# Mutating a minibinder against an HPt domain-containing protein

Our target is an HPt domain-containing protein: MEGRAMLQQYLASPGPHSLDAAPSASRQPAGLDGLVMNIVHGVAVCGDENAYRRILHQFLERYRAGVAEWRSAPADRGLVLDLAHQLKSVASYLGLERLAATAHEVDDPDASLEQIELAWQRLQATMTEALAAIAAFLSPPPGDSPG

Our starting minibinder is: MKRKLTEEDFKKIEEFIFSENRGKYKEEFDDFLDEFEISEEEKKALLMLIDIPFDMAKGMFEAKKKKILKR

The predicted pose of the binder on its target:
């Protein structure tokens, strides 16, 4: 009796050669309440949707390439703190609530090296989410644009 | 006794936000903003711009200026 039920429990543990258990697990955030993109907030703060869209384009232009370089925290702690502080401010302004929260975690001059690496990984994940959400928001609906 | 922000005051604020020395004089800017009839949220938004890259801050500043001057 126990054998079948126990085997199903093992499928929840690591060890399936599908470490790429990727499809359904790709969006395991840190469990934050915040939105990836609070559009209502961003439009209100920026004044109107057109202004918000222009600033979001600038966000993509500035930060899109950075994600490829963010696999590990930079060794320069001053650079890490400066970038985290910048992202906290930009993200808060634009309603990128999850990104702002993880940037806040990285923006800690007293954190240990291990704490910074963990916080950096969460920052990279929320930046990836934010970039994808922004790109989707800025894209025209498929097939509708020409008409 | 606080006073209303004018176009001329926004020119001074703009010069500060887009100065290479904006980080050095943040406390002075904070004190300057206290002279005006603006909400805590409006003040916080203006202060936040000195931590935002210039290119992005330009659009944010213009939008905030329009909103404050219209009310």
């Amino acid at each position: 009796m126990e054998g079948r039920a126990m085997l199903q429990q093992y499928l929840a543990s690591p060890g399936p050669h599908s470490l790429d258990a990727a499809p359904s697990a790709s969006r395991q955030p840190a469990g934050l309440d915040g939105l990836v993109m609070n559009i209502v907030h961003g439009v209100a703060v920026c004044g109107d949707e057109n202004a918000y869209r222009r600033i979001l384009h600038q966000f993509l232009e500035r930060y899109r390439a950075g994600v490829a370089e963010w696999r590990s925290a930079p060794a320069d702690r001053g650079l890490v703190l400066d970038l985290a502080h910048q992202l906290k401010s930009v993200a808060s302004y634009l309603g990128l609530e999850r990104l702002a929260a993880t940037a806040h975690e990285v923006d800690d001059p007293d954190a240990s090296l291990e704490q910074i690496e963990l916080a950096w990984q969460r920052l990279q994940a929320t930046m990836t989410e934010a970039l994808a959400a922004i790109a989707a928001f800025l894209s025209p609906p498929p097939g509708d644009s020409p008409g | 006794m606080k006073r209303k922000l004018t176009e001329e005051d926004f020119k001074k604020i703009e010069e500060f936000i887009f100065s290479e020395n904006r980080g050095k004089y943040k406390e002075e800017f904070d004190d300057f903003l206290d002279e005006f009839e603006i909400s805590e949220e409006e003040k916080k938004a203006l202060l936040m711009l000195i931590d935002i890259p210039f290119d992005m801050a330009k659009g944010m500043f213009e939008a905030k200026k329009k909103k404050i001057l219209k009310r």

Every structure and binding effect here is computed, and none has been checked by experiment.

## A63R

We begin in the binder's helix 4, where A63 rests against the target's C46. With A63R, computed binding goes down. Arginine reaches target A51 but also sits near target R54, so repulsion between positive charges is a likely cause. We keep alanine.

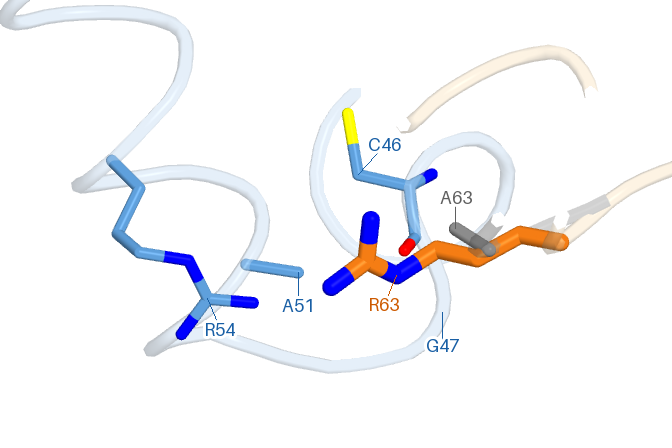
A63R, with the old side chain gray, the new one orange, and target C46, G47, A51 and R54 blue. Each close-up shows one of several predicted models, with close polar atoms joined by dashes; the text follows the consensus of the predictions, so the two can differ.

## M48L and M56L

Next, two binder methionines become leucines. M48, in helix 3, touches target S89, S92 and Y93; M56, in helix 4, touches target F59 and V90. This variant outperforms the start in silico and becomes the working design.

The binder shifts: L48 retains target S89 and Y93, L56 meets target Q58, R62, Y63 and V90, and binder D55 gains packing against target R62. Leucine may offer hydrophobic contact with less flexibility to lose, though we cannot credit either mutation alone.

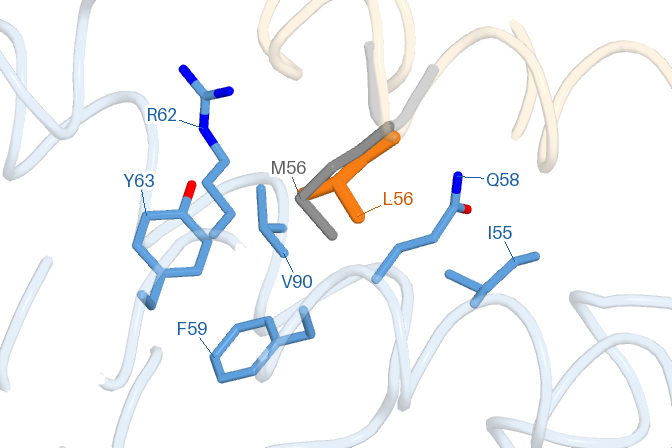
M56L near target Q58, R62, Y63 and V90, with the old binder overlaid on the new pose.

## L56D and A63N

L56D puts a carboxylate where leucine meets target Q58, R62, Y63 and V90, while A63N replaces an alanine now only grazing target C46 and A51. Computed binding goes down sharply, and the binder cannot be placed reliably. Burying a charge at position 56 is a plausible cause.

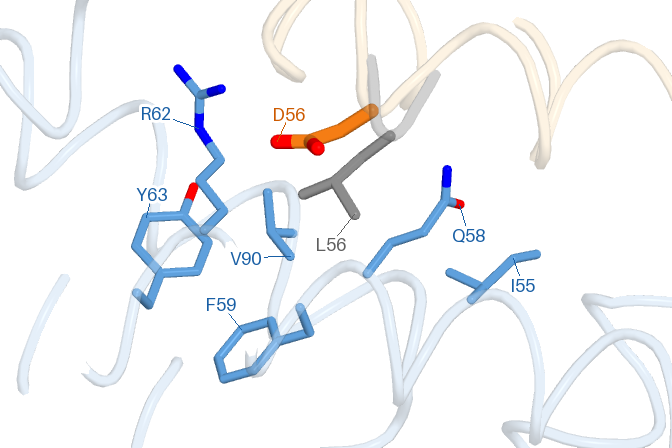
L56D overlaid on the earlier pose, among target Q58, R62, Y63 and V90.

## G59V

G59V adds a side chain in helix 4, where glycine just brushes target I55. The variant is inferior by the score. Valine does contact target I55 and Q58, but its branched, nonpolar shape may suit this spot poorly.

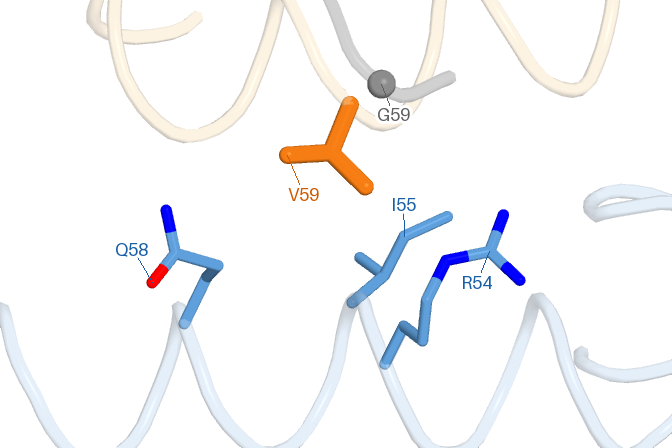
G59V beside target R54, I55 and Q58.

## K64R

Farther along helix 4, K64 hydrogen-bonds to the backbone of target V45, and K64R preserves its charge. The variant underperforms badly in silico. Arginine keeps the bond and adds packing against V45, so the contacts don't explain the loss.

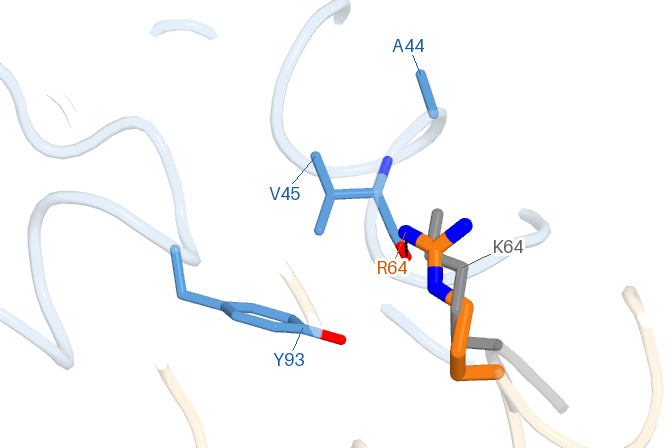
K64R with target A44, V45 and Y93.

## L56H

Now L56H, on its own, replaces the leucine lying against target Q58, R62, Y63 and V90. Computed binding goes down steeply, and no dependable pose emerges. Histidine's polar ring is probably a poor substitute for an aliphatic side chain here.

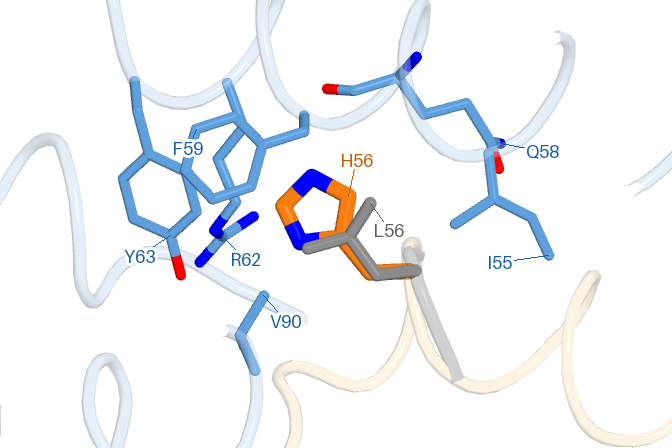
L56H superimposed on the earlier pose, near target Q58, R62, Y63 and V90.

## D51S and A63F

In helix 3, D51 leans on target H85 and hydrogen-bonds to it. We pair D51S with A63F, at the alanine skimming target C46 and A51. By the score, this variant is far inferior.

The pose moves. Serine keeps the bond but loses the packing, and phenylalanine hardly reaches target C46. Either lost contact or added bulk could be responsible.

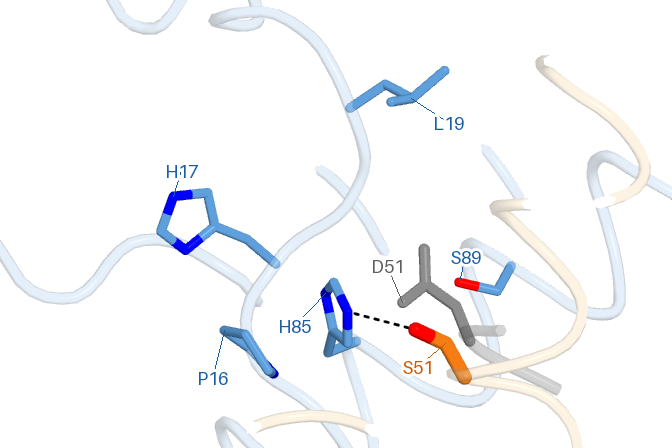
D51S with target residues including H85 and S89.

## L48W and F54Y

Binder L48 sits against target S89 and Y93, while F54, in helix 4, grazes target P14. With L48W and F54Y, the design underperforms in silico.

Tryptophan contacts target A22, S92 and Y93 and hydrogen-bonds to the S89 backbone; tyrosine brushes target A12. Meanwhile, binder L56 loses target Y63, so the larger side chains may disturb the fit elsewhere.

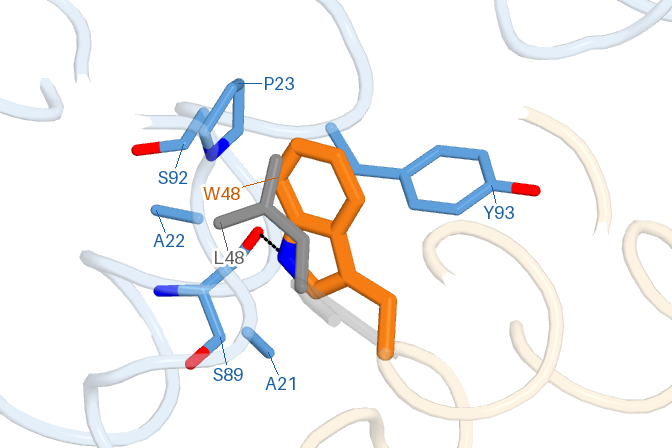
L48W among target A22, S89, S92 and Y93.

## L56N and K67T

Both mutations lie in helix 4. L56N changes the leucine touching target Q58, R62, Y63 and V90, and K67T shortens the lysine resting on target G47. Computed binding goes down a long way, leaving the binder's placement uncertain. Again we suspect polarity at position 56, although K67T may contribute.

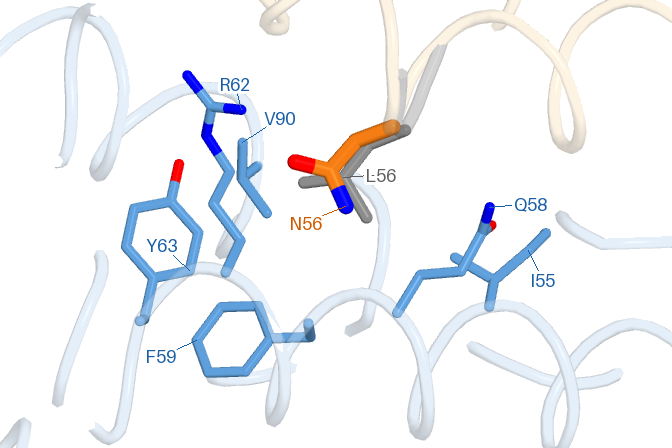
L56N laid onto the earlier pose, with target Q58, R62, Y63 and V90.

## G59S

We return to the glycine that brushes target I55, this time with G59S. Computed binding goes up, and serine joins the working design.

It nestles against target I55 and hydrogen-bonds to target Q58, although binder D55 and L56 lose packing with target R62 and Y63, respectively. A small hydroxyl side chain probably suits the glutamine's amide better than valine does.

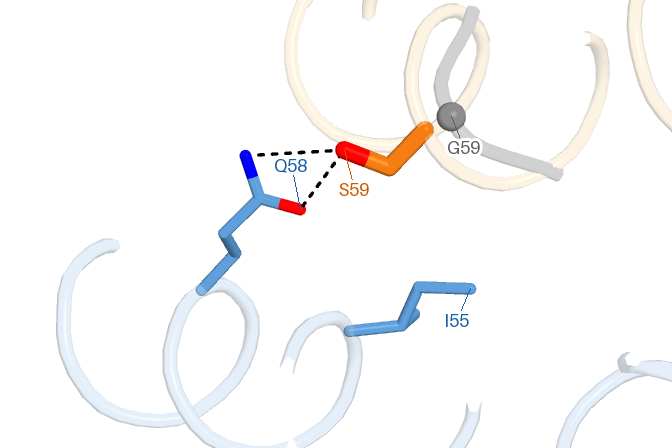
G59S beside target I55 and Q58.

## D51Q and A63W

D51Q lengthens and neutralizes the partner of target H85, while A63W enlarges the alanine near target C46 and A51. The pair heavily underperforms the working design in silico.

Glutamine leaves H85 to hydrogen-bond with target S89, and tryptophan lies against target C46 and G47. Losing H85 may matter, as may the bulk.

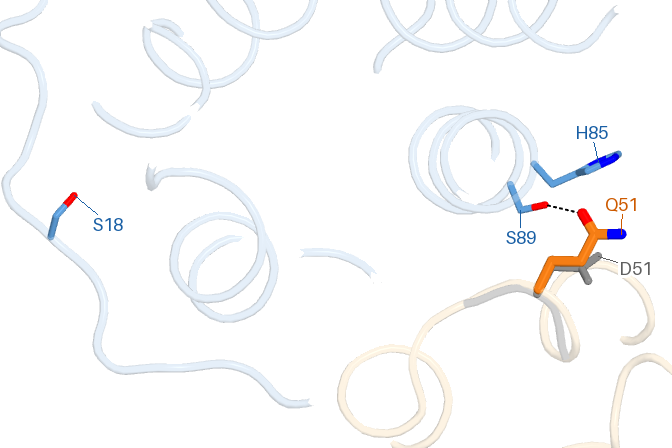
D51Q with target S18, H85 and S89.

## I52M

In the loop between helices 3 and 4, binder I52 touches target S89, V90 and Y93. I52M proves far inferior by the score. Methionine meets the same residues, and binder D51 even gains a hydrogen bond to S89. The contacts offer no explanation; perhaps isoleucine's stiffer, branched shape matters.

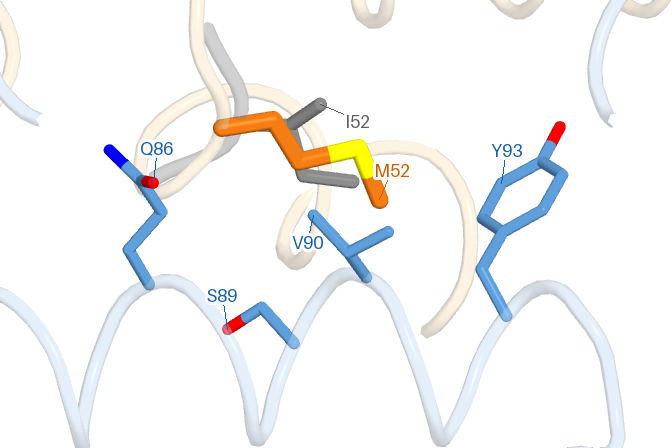
I52M among target Q86, S89, V90 and Y93.

## L56N and M60V

In helix 4, L56 now contacts target Q58 and V90, and M60 lies against target I55, Y93 and L94. With L56N and M60V, computed binding goes down drastically, and no convincing pose remains. Both mutations could strip away hydrophobic contact, and we cannot separate their effects.

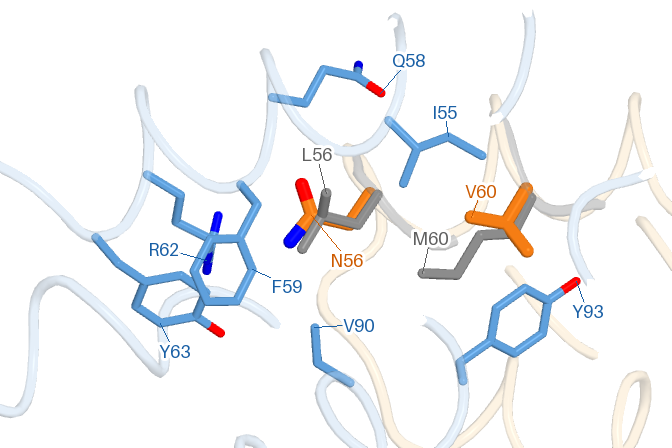
L56N and M60V overlaid on the earlier pose, near target I55, Q58, V90 and Y93.

## K24E and E41L

Neither binder K24, in helix 2, nor E41, in helix 3, touches the target consistently. The variant carrying K24E and E41L is superior by the score, so both enter the working design.

E24 still has no lasting partner, while L41 meets target V45. That added hydrophobic contact is a plausible reason, but neither mutation is tested alone.

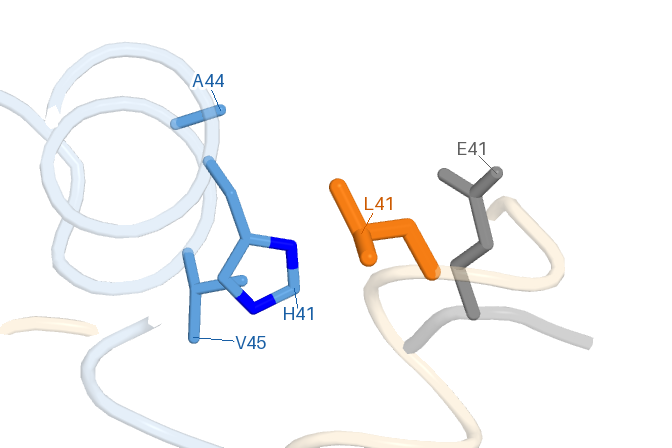
E41L beside target H41, A44 and V45.

## L48N and S59T

L48N replaces the leucine now covering target S89, S92 and Y93, and S59T adds a methyl to the serine hydrogen-bonded to target Q58. Computed binding goes down.

Asparagine touches S89 and hydrogen-bonds to its backbone, but gives up S92 and Y93. Threonine keeps the Q58 bond and contacts target I55. The cost may come from lost packing on the tyrosine, or from branching at position 59, as with valine.

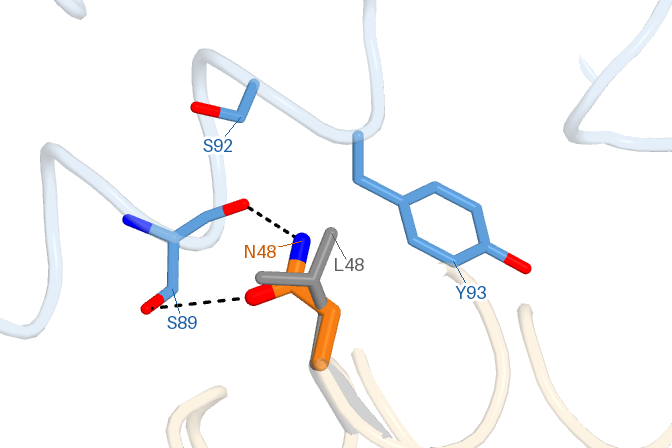
L48N near target S89, S92 and Y93, with the old binder overlaid on the new pose.

## D55L

In helix 4, binder D55 forms a salt bridge with target R62. D55L underperforms in silico by a wide margin. Leucine merely grazes target Q58, suggesting that nothing compensates for the lost charge pair.

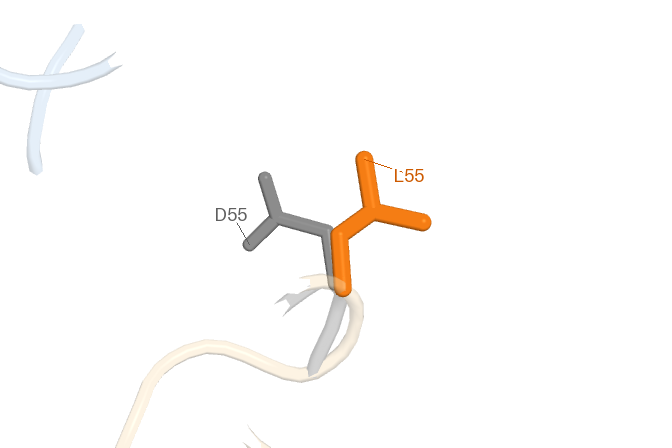
D55L, with the old binder superimposed on the new pose.

## What this target wants from a binder

Our best design carries K24E, E41L, M48L, M56L and G59S: MKRKLTEEDFKKIEEFIFSENRGEYKEEFDDFLDEFEISELEKKALLLLIDIPFDLAKSMFEAKKKKILKR

It is far superior to the start by the score, and its interface is predicted with confidence.

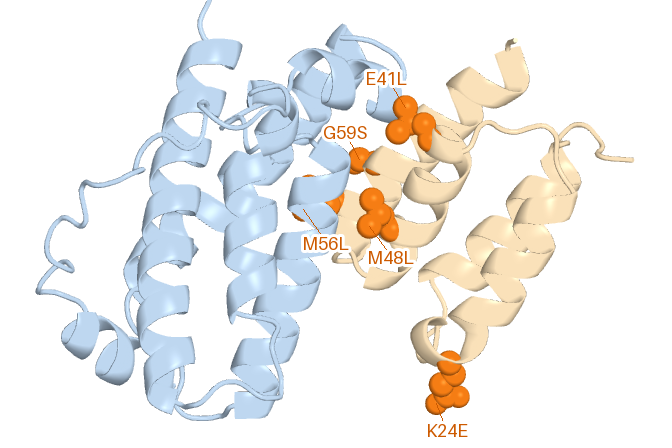
The final complex, with the target pale blue, the binder pale orange and the mutated side chains as orange spheres.

So what do the predictions favor? First, a hydrophobic center. Binder A45, L48, L49, I52 and M60 gather around target Y93, while I52 and L56 meet target V90. Isoleucine is preferred to methionine at binder position 52, and leucines at 48 and 56 are favored as a pair. Binder L41, introduced alongside E24, extends the nonpolar contact to target V45.

Second, they favor well-placed polar partners: binder D55 for target R62, a small serine at 59 for target Q58, and probably D51 for target H85. At binder position 64, lysine is preferred to arginine for bonding to the target's V45 backbone.

They disfavor polar or charged residues at binder position 56, valine at 59, leucine at 55 and arginine at 63. Other replacements at 48, 51 and 63 lose only in paired mutations, so those warnings are less certain. And as several variants show, extra contacts alone do not guarantee better predicted binding.